Designing a nanobody against a CdiI immunity protein

The target is a CdiI immunity protein domain-containing protein from an unclassified Amycolatopsis, possibly just one domain of it: MPMSRHFEDFLTAYCAAEEDLTDTAKILRQHPDSELAQRVRAEIDTVISDRLLTLDDARRLMSRTFRTPAEAAEWLAARRVEWFGP

The binder starts as this nanobody: EVQLQESGGGLVQAGGSLRLSCAASGRTSGILTMGWFRQAPGKEREFVAEIIFLFGATYYADSVKGRFTISRDNAKNTVYLQMNSLKPEDTAVYYCAAKVRGGGGRRYWGQGTQVTVSS

Here is the predicted structure of the unmutated complex.
């Protein structure tokens, strides 16, 4: 199952290499009941566990390069903890 | 390729109001966010407000919360910044910015519009 269009758009808008990800974390932490936070929270565990963030998607959506799909999933897992807690 | 055209800047007395507009043209169907940044003389460009097209959500810098409101008109691909209770500290060039699908997260920028708040 591919990532949803909403999740892809979230990655492009908030997680690109040119972004300060501390700003992204602030938005999500300060607005946990927002539709954005709820949709990201609802999908992110599946994206991580099923390794749905491919190397091509990371480059296309965020301008980020990873060596393996596992590395991309680990990066996203670190972001999940930062955004929503353990 | 999206092009952004700001308008509505000018001179206003402290306590006054001003409304900025940003019209998007070109490939507008993939716009993900639109928003406003400002740059005062001798300072770095700073975030002001943003509307997230994906969810209709708005986000504001702490310095403008309660005074500024961002909104959009989907029919015209236009966003607005309503600026109330203006202070001399709000004096800056205001820039419209957008992120688009396929842009890798880069912002496209307008040319800027000057807002000057006199005391």
């Amino acid at each position: 199952m591919p990532m949803s269009r909403h999740f892809e758009d979230f990655l492009t808008a908030y997680c690109a290499a040119e972004e300060d990800l501390t700003d992204t974390a602030k938005i999500l932490r300060q607005h946990p009941d927002s539709e954005l936070a709820q949709r990201v929270r609802a999908e992110i565990d599946t994206v991580i566990s099923d390794r749905l963030l491919t190397l091509d998607d990371a480059r296309r959506l965020m301008s980020r390069t990873f060596r393996t799909p596992a590395e991309a999933a680990e990066w996203l897992a670190a972001r999940r903890v930062e955004w929503f807690g353990p | 390729e999206v092009q952004l055209q700001e308008s509505g800047g000018g001179l206003v007395q402290a306590g006054g109001s001003l409304r900025l507009s940003c019209a998007a043209s070109g490939r507008t169907s993939g716009i993900l966010t639109m928003g406003w940044f400002r740059q005062a003389p001798g300072k770095e460009r700073e975030f002001v407000a943003e509307i997230i097209f994906l969810f209709g959500a708005t986000y504001y810098a702490d310095s403008v919360k309660g005074r500024f409101t961002i909104s959009r008109d989907n029919a015209k691909n236009t966003v607005y910044l309503q600026m109330n209770s203006l202070k001399p500290e709000d004096t800056a060039v205001y820039y419209c910015a957008a992120k688009v699908r396929g842009g890798g997260g880069r912002r496209y920028w307008g040319q800027g519009t000057q807002v000057t708040v006199s005391s």

The site is mostly helical. The binder's CDR1 lies against target D9 and T12, CDR2 covers a patch including H6, Y14 and L36, and CDR3 reaches an acidic target loop carrying E18 and E19. Numbering is sequential along each chain and follows no antibody scheme. All structures and binding effects here are computed predictions, not measurements. Each mutant is built from the best binder so far, the reference, and compared with it.

What happens with L to T at position 32 and K to L at position 99? The predicted effect is negative. In the reference, L32 rests on target D9 and T12, while K99 forms a salt bridge with target E19 and a hydrogen bond to the A13 backbone. A leucine side chain can make neither bond, which may explain why no reliable binding pose emerges.

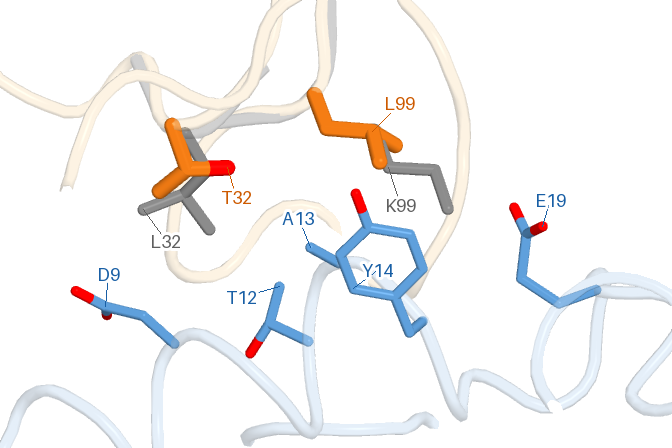
Mutations L32T and K99L are overlaid on the reference pose, with old side chains gray, new ones orange, and target residues including D9, T12 and E19 blue. Each close-up shows one of several predicted models, with close polar atoms joined by dashes; a bond that most other predictions lack is treated as absent in the text.

How about Y to M at position 59 with R to D at position 101? The prediction is negative, and the pose is uncertain. Binder Y59 normally touches target I27, and R101 pairs with target D9. Aspartate might suit the target's nearby R5, but would probably repel D9.

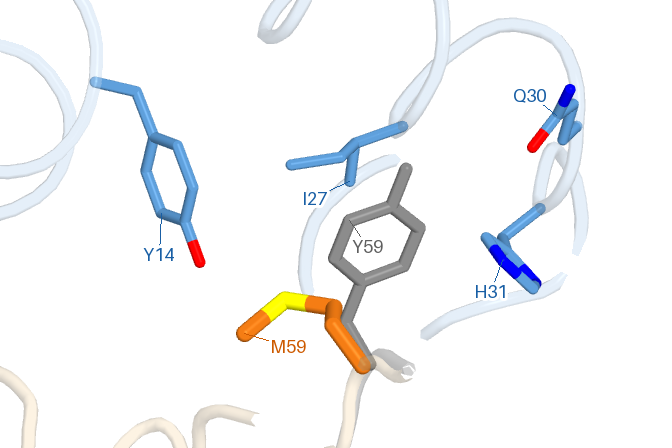
Y59M is overlaid on the reference pose near target Y14 and I27.

What if we combine I to V at position 52, V to I at position 100 and R to L at position 101? The modelled effect is negative. Without a dependable pose we can only infer why: valine shortens the side chain that meets target Y14, and leucine cannot pair with target D9. The original V100 only grazes target T12.

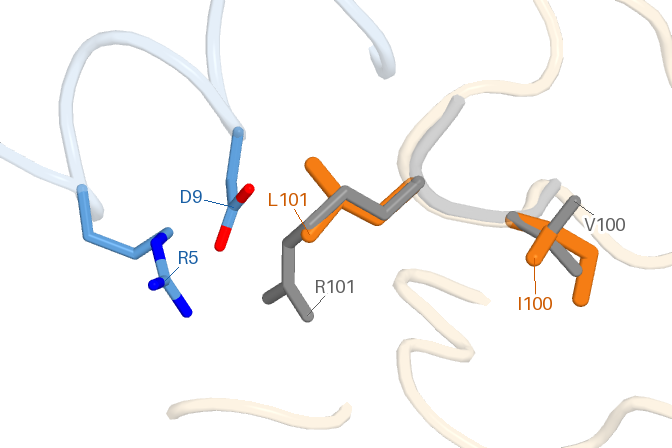
V100I and R101L are overlaid on the reference pose beside target R5 and D9.

How does CDR3 respond to G to N at position 105 and R to H at position 106? The predicted effect is negative, with no convincing placement. Binder G105 skims target T12, A16 and L61, where a side chain may not fit. Mostly neutral histidine is also unlikely to replace the salt bridge from R106 to target E18.

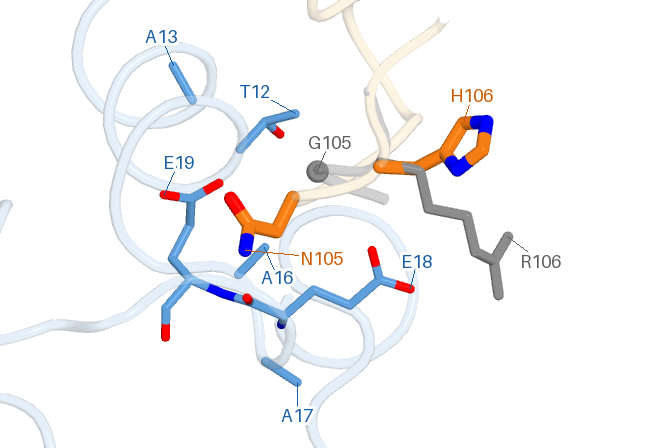
G105N and R106H are overlaid on the reference pose near target A16, E18 and E19.

What follows from L to I at position 32 and F to Y at position 55? The predicted effect is positive, and this mutant becomes the reference. I32 keeps the packing on target D9 and T12, and Y55 keeps target H6, E35 and L36, though not R39 in this model. Elsewhere, binder K99 gains a hydrogen bond to the target's T12 backbone, and binder R107 a salt bridge to target E18. Neither mutation can be credited alone.

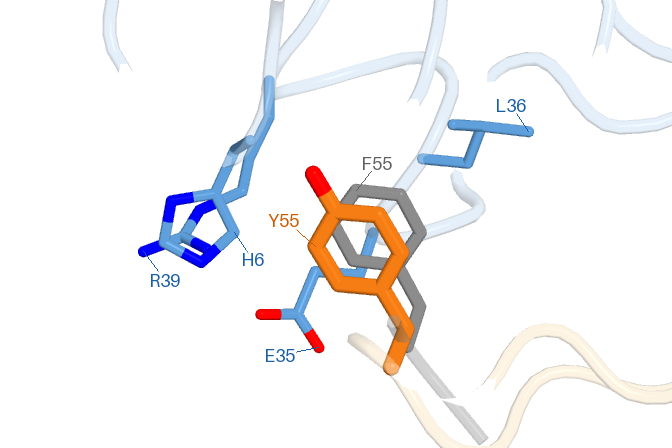
F55Y is shown with target H6, E35, L36 and R39.

What would you expect from I to M at position 52 and L to S at position 54? The computed effect is positive, so both are carried forward. The longer methionine reaches target D9 as well as Y14. Serine trades packing on target H6 for a hydrogen bond to D9, whose carboxylate is a natural partner for a hydroxyl.

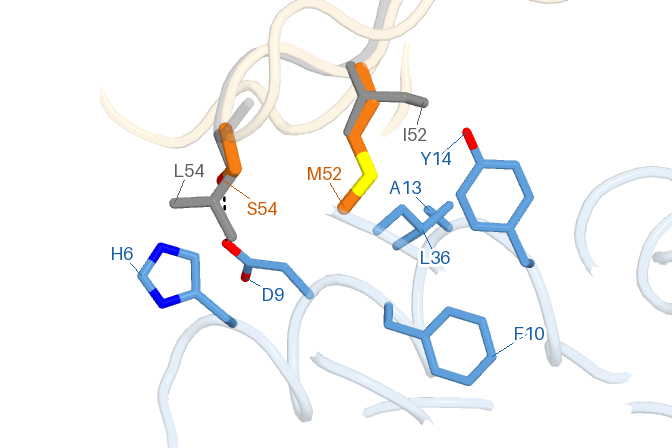
I52M and L54S appear beside target H6, D9 and Y14.

And Y to F at position 55 with G to Y at position 105? The predicted effect is strongly negative. F55 keeps the same packing partners, and Y105 gains packing on target A16, E18 and S63. However, binder G104 loses its backbone hydrogen bonds to target R60 and S63, suggesting that the bulky ring displaces the loop.

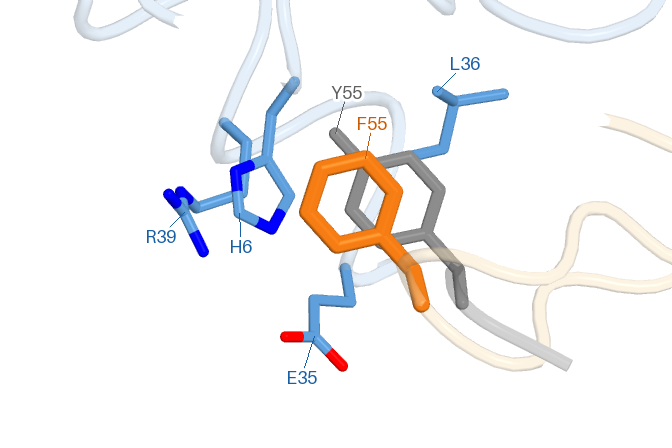
Y55F is shown among target H6, E35, L36 and R39.

What about Y to R at position 55, G to E at position 104 and G to Y at position 105? The prediction is strongly negative, with no trustworthy pose. Arginine replaces a well-packed ring with a positive charge near target R39. Losing both glycines may also disturb the turn that bonds to target R60 and S63.

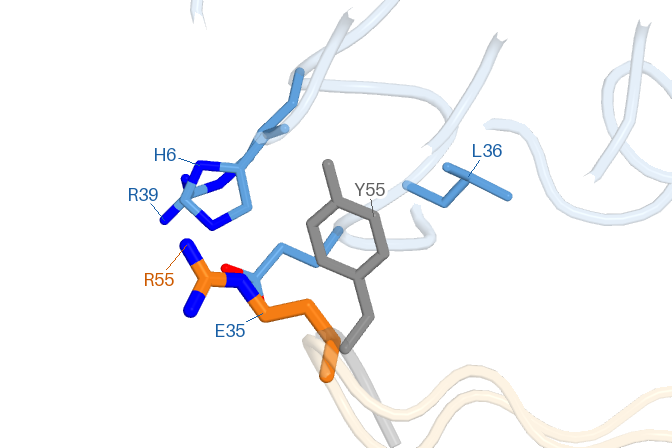
Y55R is overlaid on the reference pose near target H6, E35, L36 and R39.

How do G to L at position 105 and R to L at position 107 fare? Their modelled effect is strongly negative, and the binder cannot be placed reliably. In the reference, R107 forms salt bridges with target E18 and E19. Two leucines offer this acidic loop bulk without a countercharge, a likely mismatch.

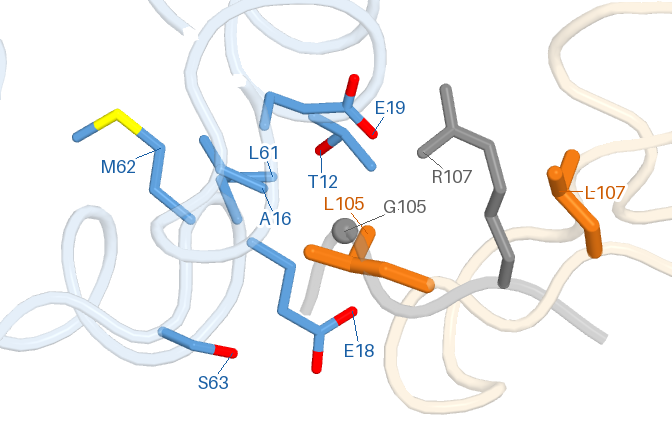
G105L and R107L appear with target A16, E18, E19 and L61.

What comes of M to L at position 52, G to D at position 56 and A to S at position 57? The predicted effect is positive, and all three enter the reference. L52 packs against target A13 and Y14 instead of D9 and Y14, plausibly a better home for a nonpolar side chain. Binder S54 adds packing on target H6 and D9 and a backbone hydrogen bond to H6. D56 and S57 make no lasting target contact, so their part is unexplained.

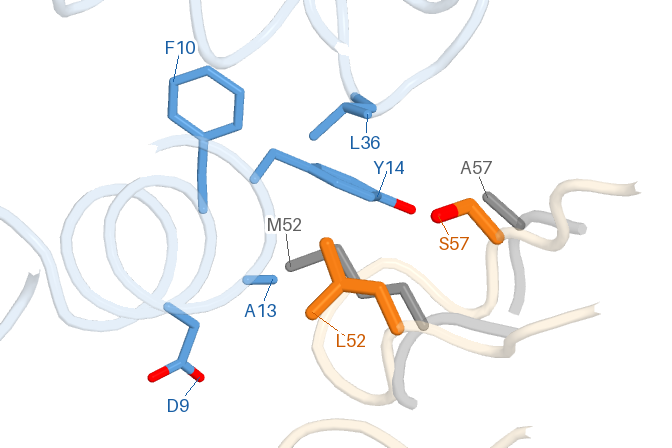
M52L and A57S are shown with target D9, A13 and Y14.

Where do I to Y at position 32 and Y to F at position 55 lead? The computed effect is strongly negative, and the pose shifts. Y32 leaves target D9 and T12 for A13 and E19, while F55 abandons the target's H6 and L36 patch for R5 and D9. Binder S54 loses its hydrogen bonds. The new contacts apparently fail to compensate.

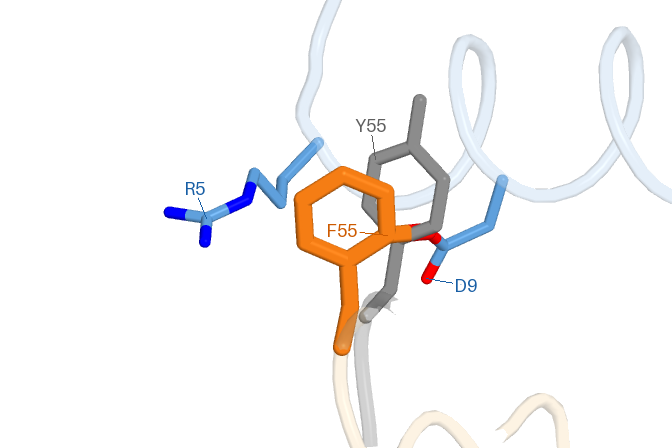
Y55F appears beside target R5 and D9, with the old binder overlaid on the new pose.

What do you make of Y to F at position 55, S to A at position 57 and G to R at position 104? The predicted effect is negative. Phenylalanine lacks the hydroxyl, and the reference's contact with target F10 and hydrogen bond to the H6 backbone both disappear. R104 still bonds to target S63 but loses R60, and A57 makes no persistent contact.

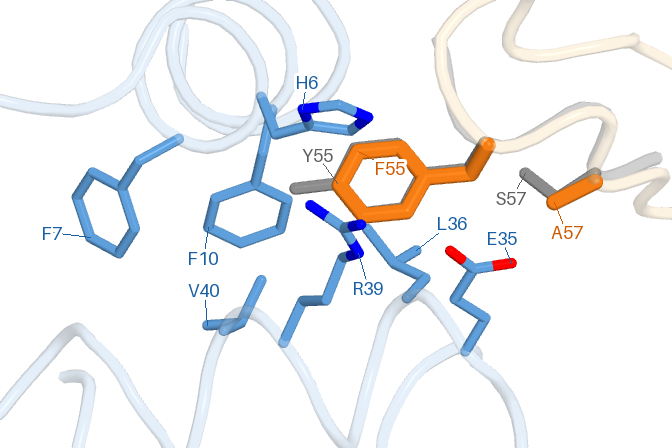
Y55F and S57A are shown with target H6, F10 and L36.

How about Y to L at position 59 with R to Q at position 101? The prediction comes out negative. L59 still touches target I27, although with a smaller side chain. Q101 replaces a like-charge encounter with target R5 by a hydrogen bond, but gives up the salt bridge to D9, which may matter more. Binder K99 also loses its packing on target A13.

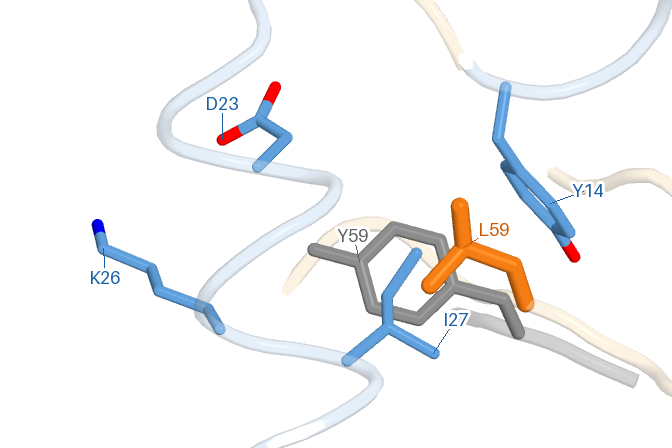
Y59L appears near target Y14, K26 and I27.

What happens with I to H at position 32 and K to Q at position 99? The modelled effect is strongly negative, leaving no credible pose. Histidine puts a polar ring where I32 fits against target D9 and T12. Glutamine lacks the charge that likely holds K99 between target E19 and the backbone of T12 and A13.

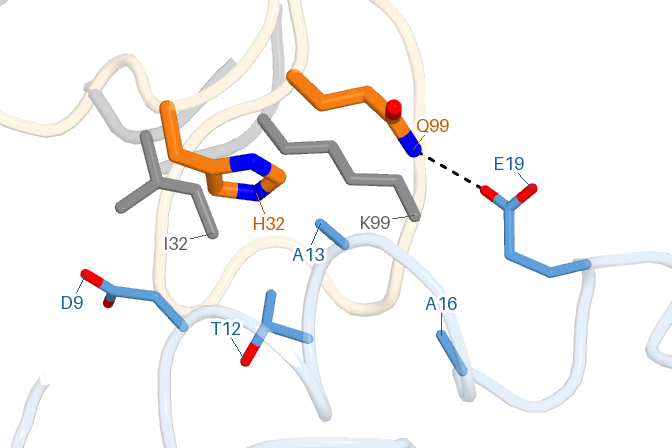
I32H and K99Q are shown with target D9, T12, A13 and E19.

What if we make K to P at position 99, G to R at position 102 and G to S at position 103? The predicted effect is strongly negative. Proline still touches target A13 but loses lysine's hydrogen bonds and salt bridge. The glycines only brush target R60, and their replacements find no steady partner.

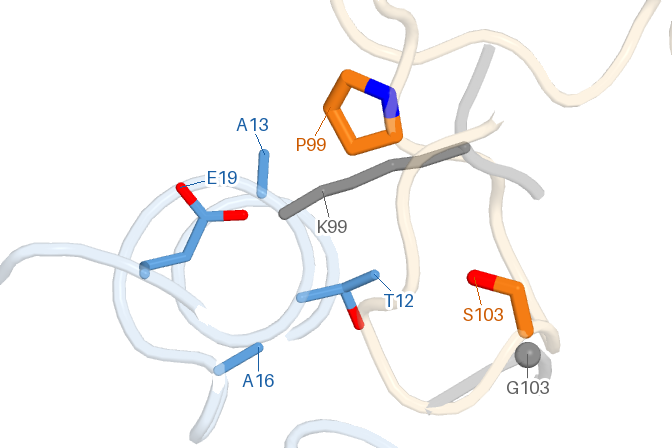
K99P and G103S appear with target T12, A13 and E19.

And I to K at position 32 with K to H at position 99? The computed effect is strongly negative, and the pose is unresolved. K32 could in principle pair with target D9, but the shorter, mostly neutral H99 probably cannot reproduce lysine's bonds to target T12, A13 and E19.

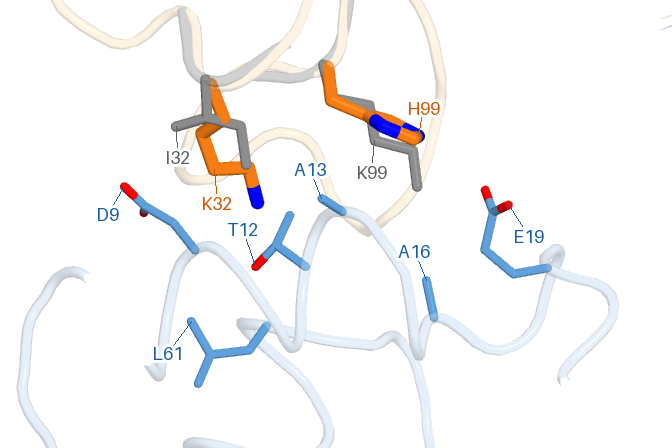
I32K and K99H are overlaid on the reference pose near target D9, T12 and E19.

The best design carries I32, L52, S54, Y55, D56 and S57. Its predicted improvement over the start is large, and its interface is confidently modelled: EVQLQESGGGLVQAGGSLRLSCAASGRTSGIITMGWFRQAPGKEREFVAEILFSYDSTYYADSVKGRFTISRDNAKNTVYLQMNSLKPEDTAVYYCAAKVRGGGGRRYWGQGTQVTVSS

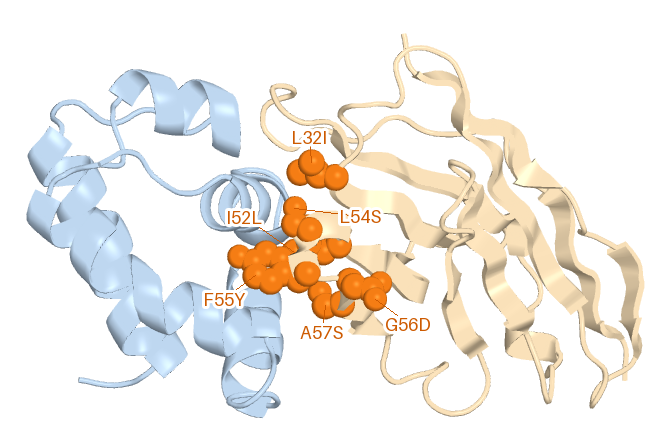
The final complex shows the target in pale blue and the binder in pale orange, with side chains that differ from the start as orange spheres.

So what does this target want? Because the mutations come in groups, each preference is an inference. In the binder's CDR1 and CDR2, the predictions favor aliphatic side chains at 32, against target D9 and T12, and at 52, against target A13 and Y14. They favor a small hydrogen-bond donor at 54 for target D9, tyrosine at 55 to pack near target F10 and L36 and bond to the H6 backbone, and keeping tyrosine at 59 over target I27.

In CDR3, the predictions favor positive charges facing the target's acids: binder K99 and R107 for E19, and binder R101 for D9. They also favor retaining the glycines from 102 to 105, where the backbone of G104 meets target R60 and S63. They argue against removing those charges, crowding the glycine turn, putting a ring or a charge at 32, or stripping the hydroxyl from Y55.